The target was the YlxR domain-containing protein from the Terrabacteria group.

Target sequence: MKHVPLRMCVACRKRRPKGELLRVVLTEGGFLLDPTGKLPGRGAYVCPDNPDCWTEKKLRRFAGGRAKALSEALMAHLGGKDGQNTHLPAG

Starting binder sequence: GNEEEEDIEIYIRVTDADINDYIRVIRSGSARSYRRFIRRIRRKKRRVVRKYKSAGNRKLAEELEEAFEIYLMVAEENLEDLEEEEQ

The predicted pose of the binder on its target:
């Protein structure tokens, strides 16, 4: 049987396979995004495919007063994928 | 209004204290530190949630309860990983 550990997204509380989530490491200097999972230390996890999970309000439960900075970092890292949508199919 | 702003300030103060406490736990890296943190957060959750429920601020009590539960889950997940590594 294949073992897949589950972790909770700290924004929406949905539990997902660990490999589907973006790891975030908490340091004295703030939060570091860890997309490869290779930074040392223990982390927490955020959905990388749900923009509702990157809002300051949703992140406040985990990040407190640093929620704005975390939100901005997540949006900068994840939010650029649709920037080239110039014409859609009608023609 | 003013009540919503006060609640946000209380909320941020409580959650920032938990963040700062957890940074020390991560730096220590020991299972004992994680277990102590979890006990502290459970105790704090009961006191703080009761405080704001008794004061009639059910909304803030619920928001803080969810924040405490986030930290309990994160710490418990990391403690499980640490204990498996120590076996």
């Amino acid at each position: 049987m294949k073992h897949v550990p589950l972790r909770m997204c700290v924004a929406c509380r949905k539990r997902r396979p660990k490999g589907e989530l973006l790891r975030v490491v908490l340091t004295e200097g703030g939060f570091l995004l860890d997309p490869t999972g290779k930074l040392p230390g223990r982390g927490a996890y955020v959905c990388p495919d749900n923009p509702d999970c990157w809002t300051e309000k949703k992140l406040r439960r985990f990040a407190g007063g640093r929620a704005k900075a975390l939100s901005e970092a997540l949006m900068a890292h994840l939010g650029g994928k649709d920037g080239q949508n110039t014409h859609l199919p009608a023609g | 209004g003013n009540e919503e702003e006060e609640d946000i300030e209380i909320y941020i103060r409580v959650t920032d204290a938990d963040i700062n406490d957890y940074i020390r736990v991560i730096r220590s890296g020991s299972a004992r530190s994680y277990r102590r943190f979890i006990r502290r957060i459970r105790r704090k959750k009961r006191r703080v949630v009761r405080k704001y429920k008794s004061a009639g601020n059910r909304k803030l009590a619920e928001e803080l309860e969810e924040a405490f539960e986030i930290y309990l889950m994160v710490a418990e997940e990391n403690l499980e990983d640490l204990e498996e590594e120590e076996q």

Every structure and effect on binding described here came from computational prediction rather than a laboratory test.

Binding was first examined for a candidate with N to Q at binder position 78, and the predicted result was a loss relative to the parent sequence, which was therefore kept. Both amides, in helix 3, lay against target R42 and hydrogen-bonded to the backbone of target G43. Binder E77 lost its salt bridge to target R15, so the longer side chain may have shifted the helix.

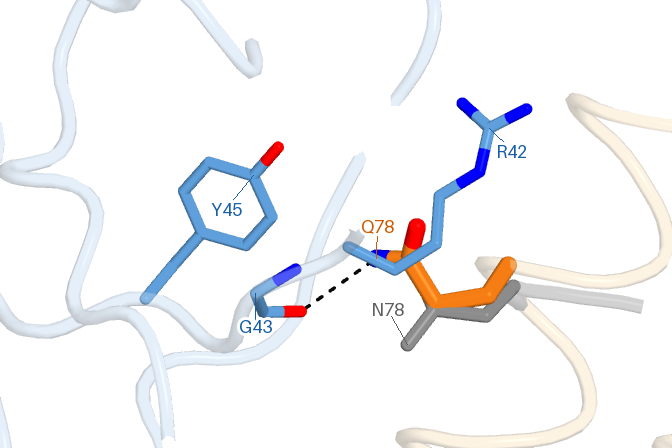
N to Q at position 78 beside target R42, G43 and Y45, with the old side chain gray, the new one orange and target residues blue. Each close-up shows one of several predicted models, with close polar atoms joined by dashes; the text goes by what most predictions agree on, which may be fewer bonds.

Taken alone, I to V at position 19 was predicted to leave binding about as tight as before, and was not adopted. The smaller side chain in helix 1 kept target A63 but traded L26 for R66. Binder Y11 lost a backbone hydrogen bond while binder N20 gained a bond to target R66, so the changes may have offset one another.

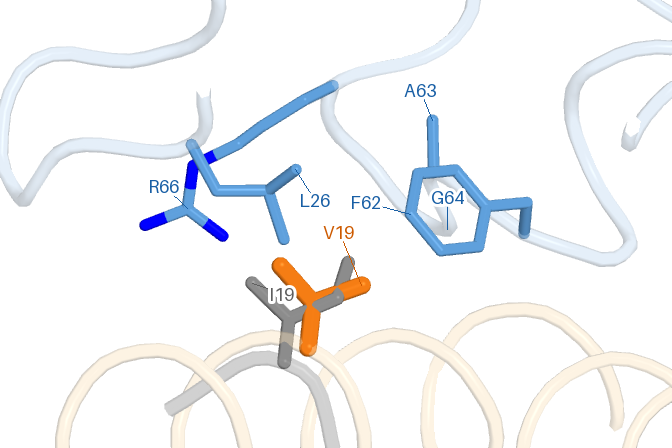
I to V at position 19 near target L26, F62, A63, G64 and R66.

The binder was next altered by Y to W at position 11, T to L at 15, D to Q at 81 and E to Y at 85. Its modelled grip loosened greatly. Binder L15 gained packing against target R61, but W11 lacked the tyrosine's hydrogen bond to that residue's backbone. Removing the acids at 81 and 85 broke salt bridges to target R7 and R42, a plausible cost, though no mutation was isolated.

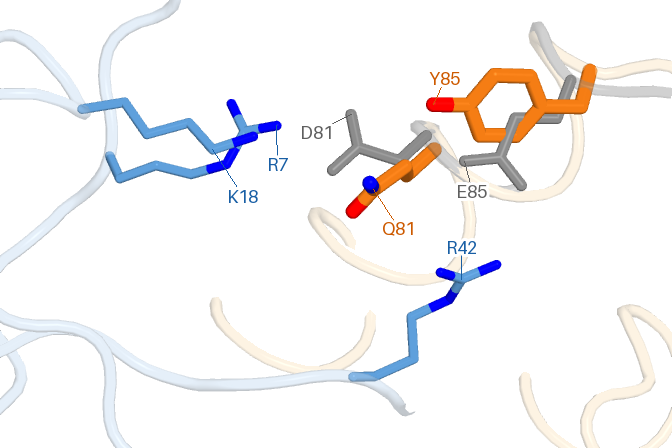
D to Q at position 81 and E to Y at 85 near target R7, K18 and R42.

With V to E at position 74 in place, the target was predicted to be engaged far worse. The valine had rested against target A44, and the mutant could not be placed on the target with confidence. A larger, charged group probably fitted this nonpolar spot poorly.

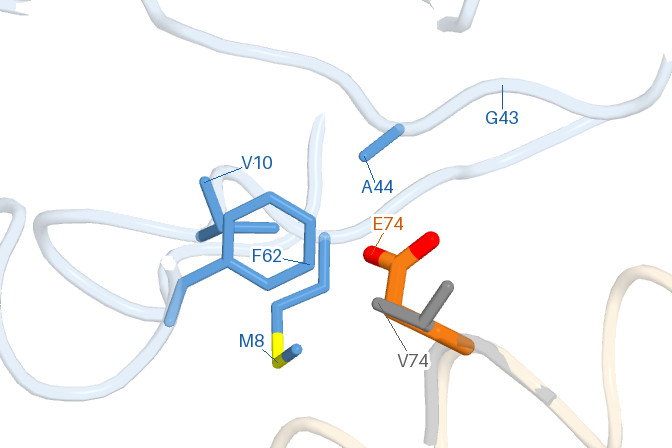
V to E at position 74 near target M8, V10, G43, A44 and F62.

Combining A to Q at position 67, E to L at 69, E to L at 77 and L to W at 82 was a large predicted loss for binding. Binder Q67 still met target R61, and W82 gained packing on target R42. The leucines, however, gave up salt bridges to target R13 and R15 and a hydrogen bond to the target's M8 backbone, which the added packing apparently could not replace.

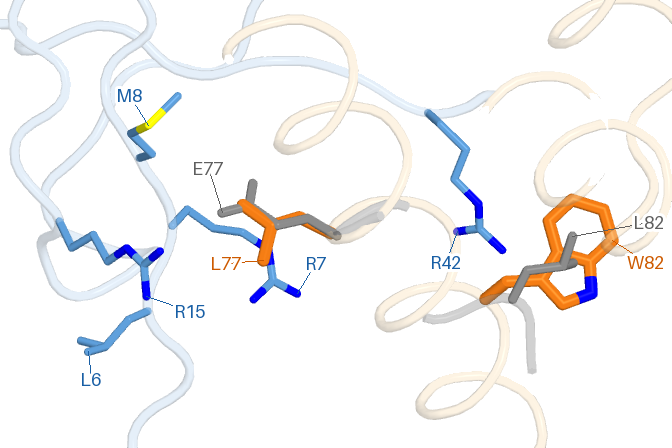
E to L at position 77 and L to W at 82 near target L6, R7, M8, R15 and R42.

As a result of Y to E at position 71, predicted affinity decreased. The tyrosine had lain against target F62 and hydrogen-bonded to its backbone, whereas the glutamate only grazed target R42. New contacts from helix 1 seemingly did not make up for the missing ring.

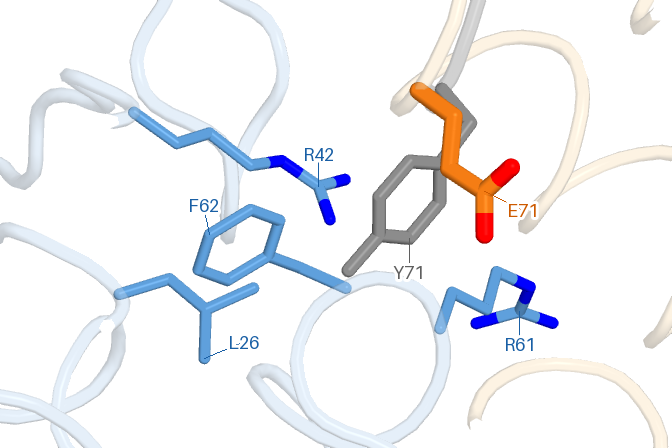
Y to E at position 71 near target L26, R42, R61 and F62.

Binding was then examined with I to N at position 23, E to M at 66, I to L at 70 and E to D at 77, and the prediction was a large loss. No reliable binding arrangement emerged, leaving the cause unresolved. Among the residues replaced, binder I70 had nestled among target M8, V10, R13, R61 and F62, and binder E66 had paired with target R61.

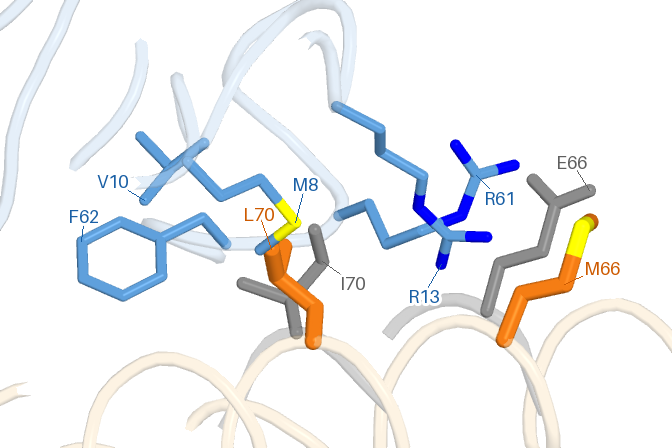
I to L at position 70 and E to M at 66 near target M8, V10, R13, R61 and F62.

On its own, E to Q at position 69 gave a candidate expected to bind about as tightly as the parent sequence, which stayed in place. The salt bridge to target R13 vanished, suggesting that this charge pair contributed little.

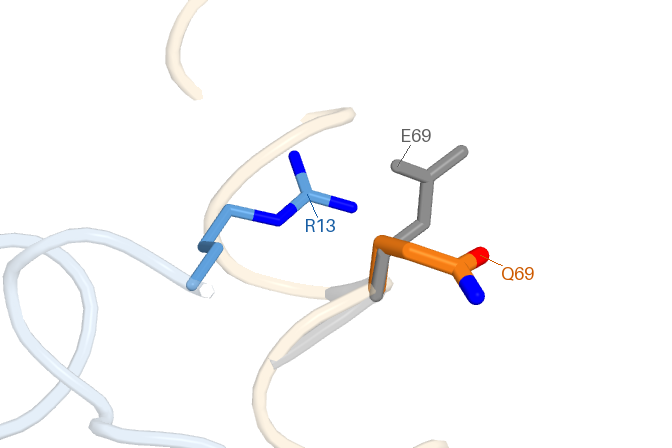
E to Q at position 69 beside target R13.

The binder was altered by N to D at position 78, and its predicted grip loosened. Aspartate still lay against target R42 but lost the hydrogen bond to the target's G43 backbone, perhaps because a carboxylate cannot donate one as an amide can. Since glutamine had also fared worse, both length and chemistry seemed to matter.

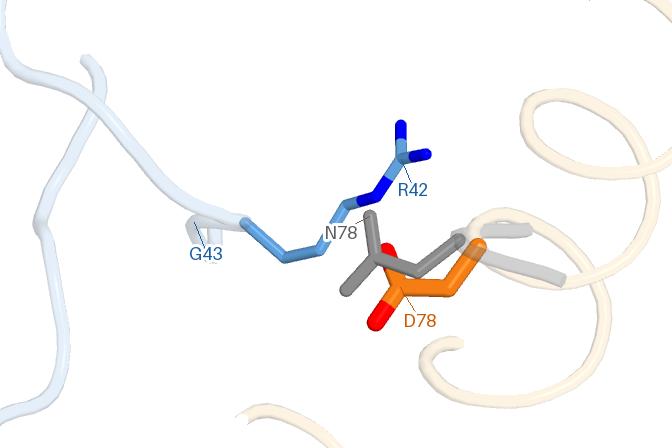
N to D at position 78 beside target R42 and G43.

With Y to F at position 11, I to N at 12, I to A at 23 and E to Y at 69, modelled engagement was worse than in the parent sequence. Binder F11 lost its hold on target R60 and R61, N12 made no lasting contact, and A23 reached target L26 but no longer T27 or E28. Binder Y69 swapped a salt bridge with target R13 for packing. The thinner helix 1 surface may have been responsible.

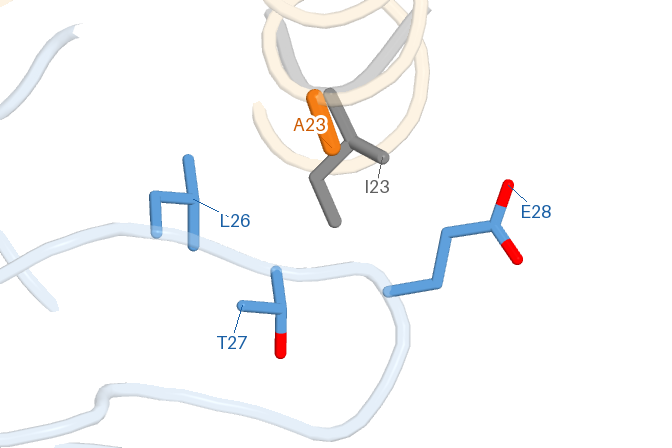
I to A at position 23 near target L26, T27 and E28.

Together, I to F at position 19, R to S at 27, E to A at 77 and D to N at 81 were a large predicted loss for binding. The complex could not be modelled confidently. The mutations put a bulky ring where isoleucine had met target L26 and A63, and removed the charged partners of target E28, R15 and R7. Either change could have hurt.

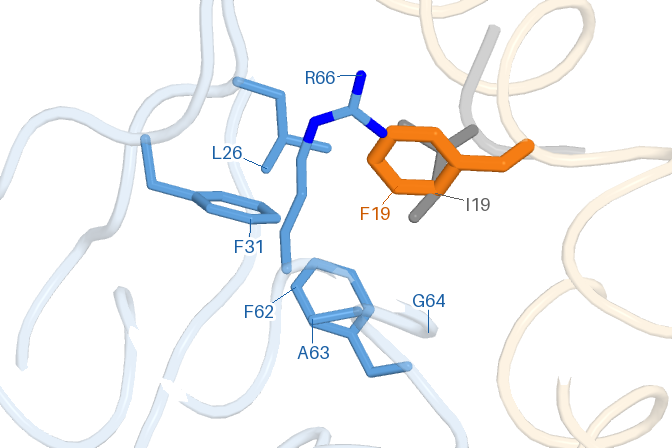
I to F at position 19 near target L26, F31, F62, A63, G64 and R66.

As a result of I to E at position 8, predicted affinity increased, and this candidate became the parent sequence. The isoleucine, early in helix 1, had made no lasting target contact, while glutamate formed a salt bridge with target R60. Binder E63 also paired with that arginine, and binder I12 settled against target G64. An idle position had apparently become useful by complementing a nearby positive charge.

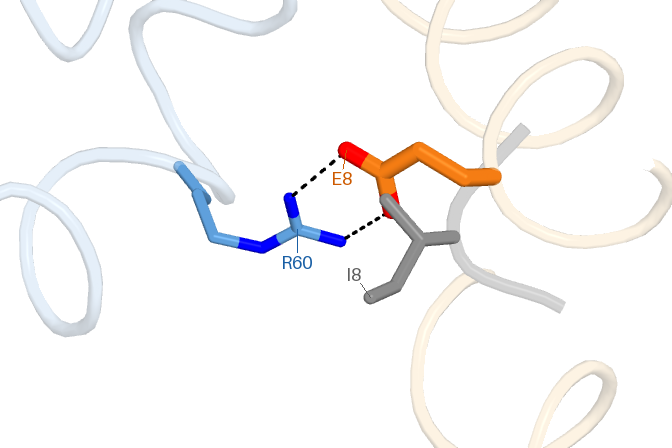
I to E at position 8 beside target R60.

Binding was examined for I to L at position 23, and the predicted result was parity with the new parent sequence, which was retained. Leucine kept target T27 and E28 and added L26, which binder I19 and I26 now also touched. These extra contacts brought no evident benefit.

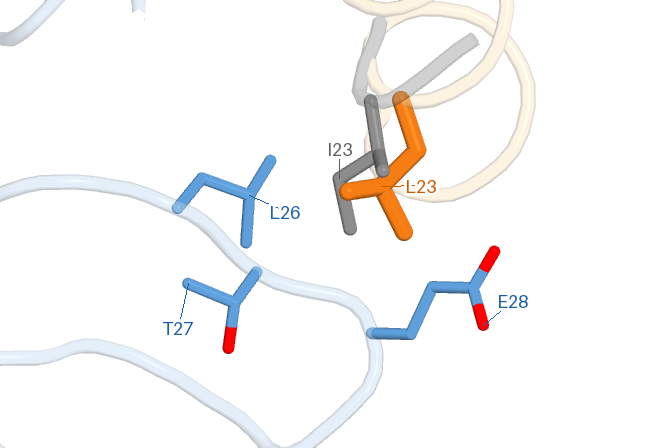
I to L at position 23 near target L26, T27 and E28.

Taken together, I to F at position 12, E to M at 63, E to D at 69 and Y to F at 71 gave a candidate expected to bind less tightly. Binder F12 added packing on target R60, and D69 remained marginal. But M63 lost the salt bridge to target R60, and F71, lacking a hydroxyl, lost the hydrogen bond to the target's F62 backbone. These polar losses may have outweighed the gain.

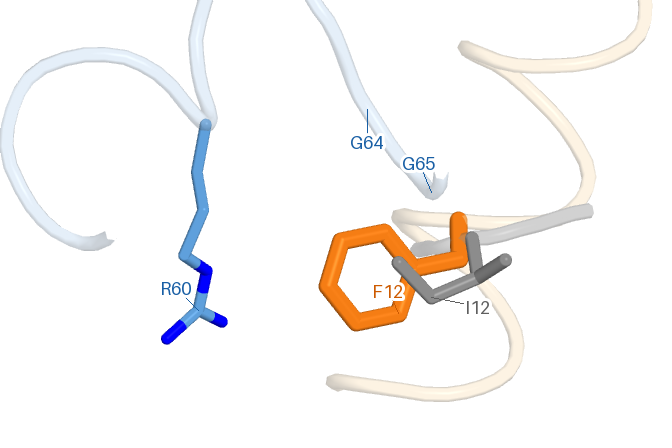
I to F at position 12 near target R60, G64 and G65.

The binder was altered by K to R at position 53, and its modelled grip stayed about the same. Neither residue, in helix 2, had any sustained contact with the target, and the mutation was not carried forward.

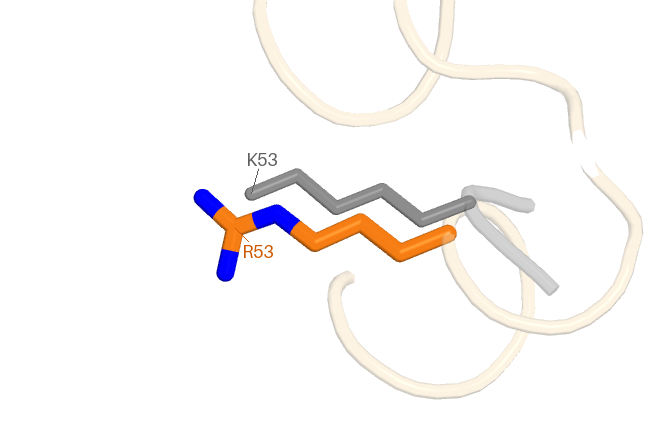
K to R at position 53, with no target residue close enough to be drawn.

With T to V at position 15 in place, the target was predicted to be engaged better, and the mutation joined E8 in the parent sequence. Threonine had only brushed target G64 and G65, whereas valine packed against G64. Replacing a hydroxyl with a methyl probably suited this loop, where glycine leaves the backbone open to close approach.

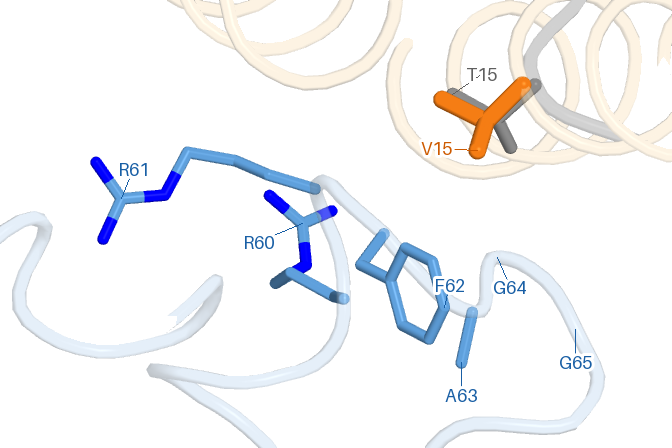
T to V at position 15 near target R60, R61, F62, A63, G64 and G65.

Tried on this parent sequence, N to Q at position 78 was a predicted loss for binding. The contacts with target R42 and G43 persisted, while binder Y71 lost touch with target L26. The local contacts did not explain the result, although it matched the earlier preference for asparagine.

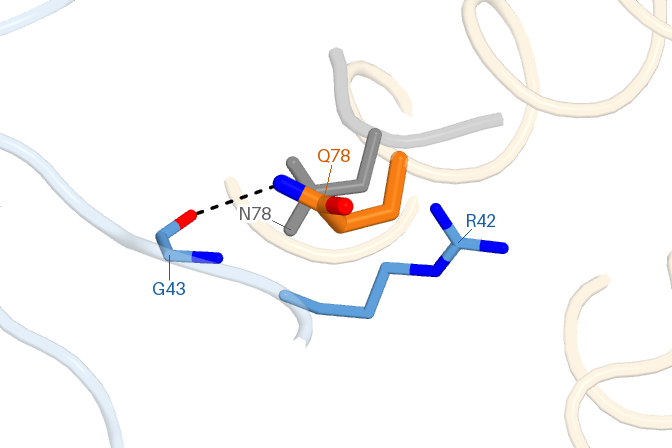
N to Q at position 78 beside target R42 and G43.

As a result of Y to F at position 11, I to L at 23, K to R at 44 and L to V at 82, predicted affinity increased, and all were kept. Binder F11 stayed against target R60 and R61 without the backbone hydrogen bond, L23 kept its contacts, R44 stayed off the interface and V82 drew back from target R42. Target L26 exchanged binder Y22 and Y71 for I19 and I26. The contacts offered no clear explanation, and no single mutation could be credited.

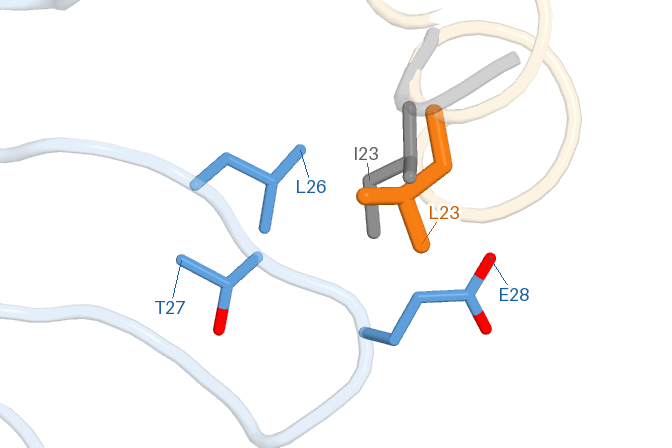
I to L at position 23 near target L26, T27 and E28.

This candidate was the best overall, with a confidently modelled interface and far better predicted binding than the starting design. It carried E8, F11, V15, L23, R44 and V82.

Final binder sequence: GNEEEEDEEIFIRVVDADINDYLRVIRSGSARSYRRFIRRIRRRKRRVVRKYKSAGNRKLAEELEEAFEIYLMVAEENLEDVEEEEQ

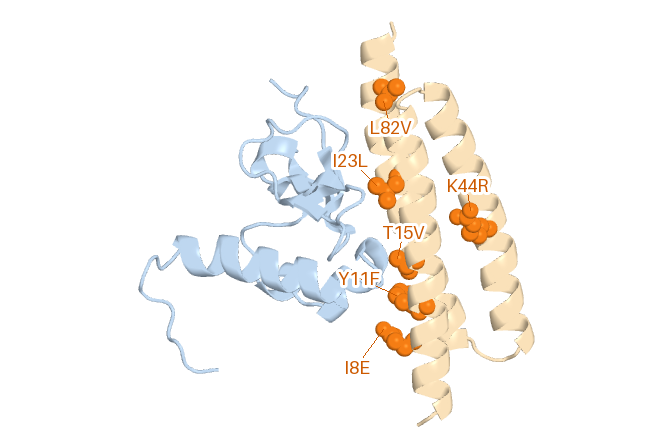
The final complex, with the target pale blue, the binder pale orange and side chains that differ from the start as orange spheres.

The predictions favored a binder that met this target with helices 1 and 3, using nonpolar packing bordered by acids. Helix 1 supplied an aromatic ring at 11 for target R60 and R61, valine at 15 for target G64, and aliphatic residues at 19, 23 and 26 around target L26. Helix 3 supplied I70 for the patch around target M8, V10 and F62, a small nonpolar V74 for target A44, and Y71 and N78 for packing and backbone hydrogen bonds.

Around these, the predictions favored glutamate at 8 for target R60. The best design also paired binder E63 with target R60, E66 with R61, E80 and D81 with R7, and E85 with R42, while the acid at 69 appeared dispensable. The changes to avoid were glutamate at 71 or 74, glutamine or aspartate at 78 and, less certainly because they came in groups, replacing E77 or stripping away several salt bridges at once.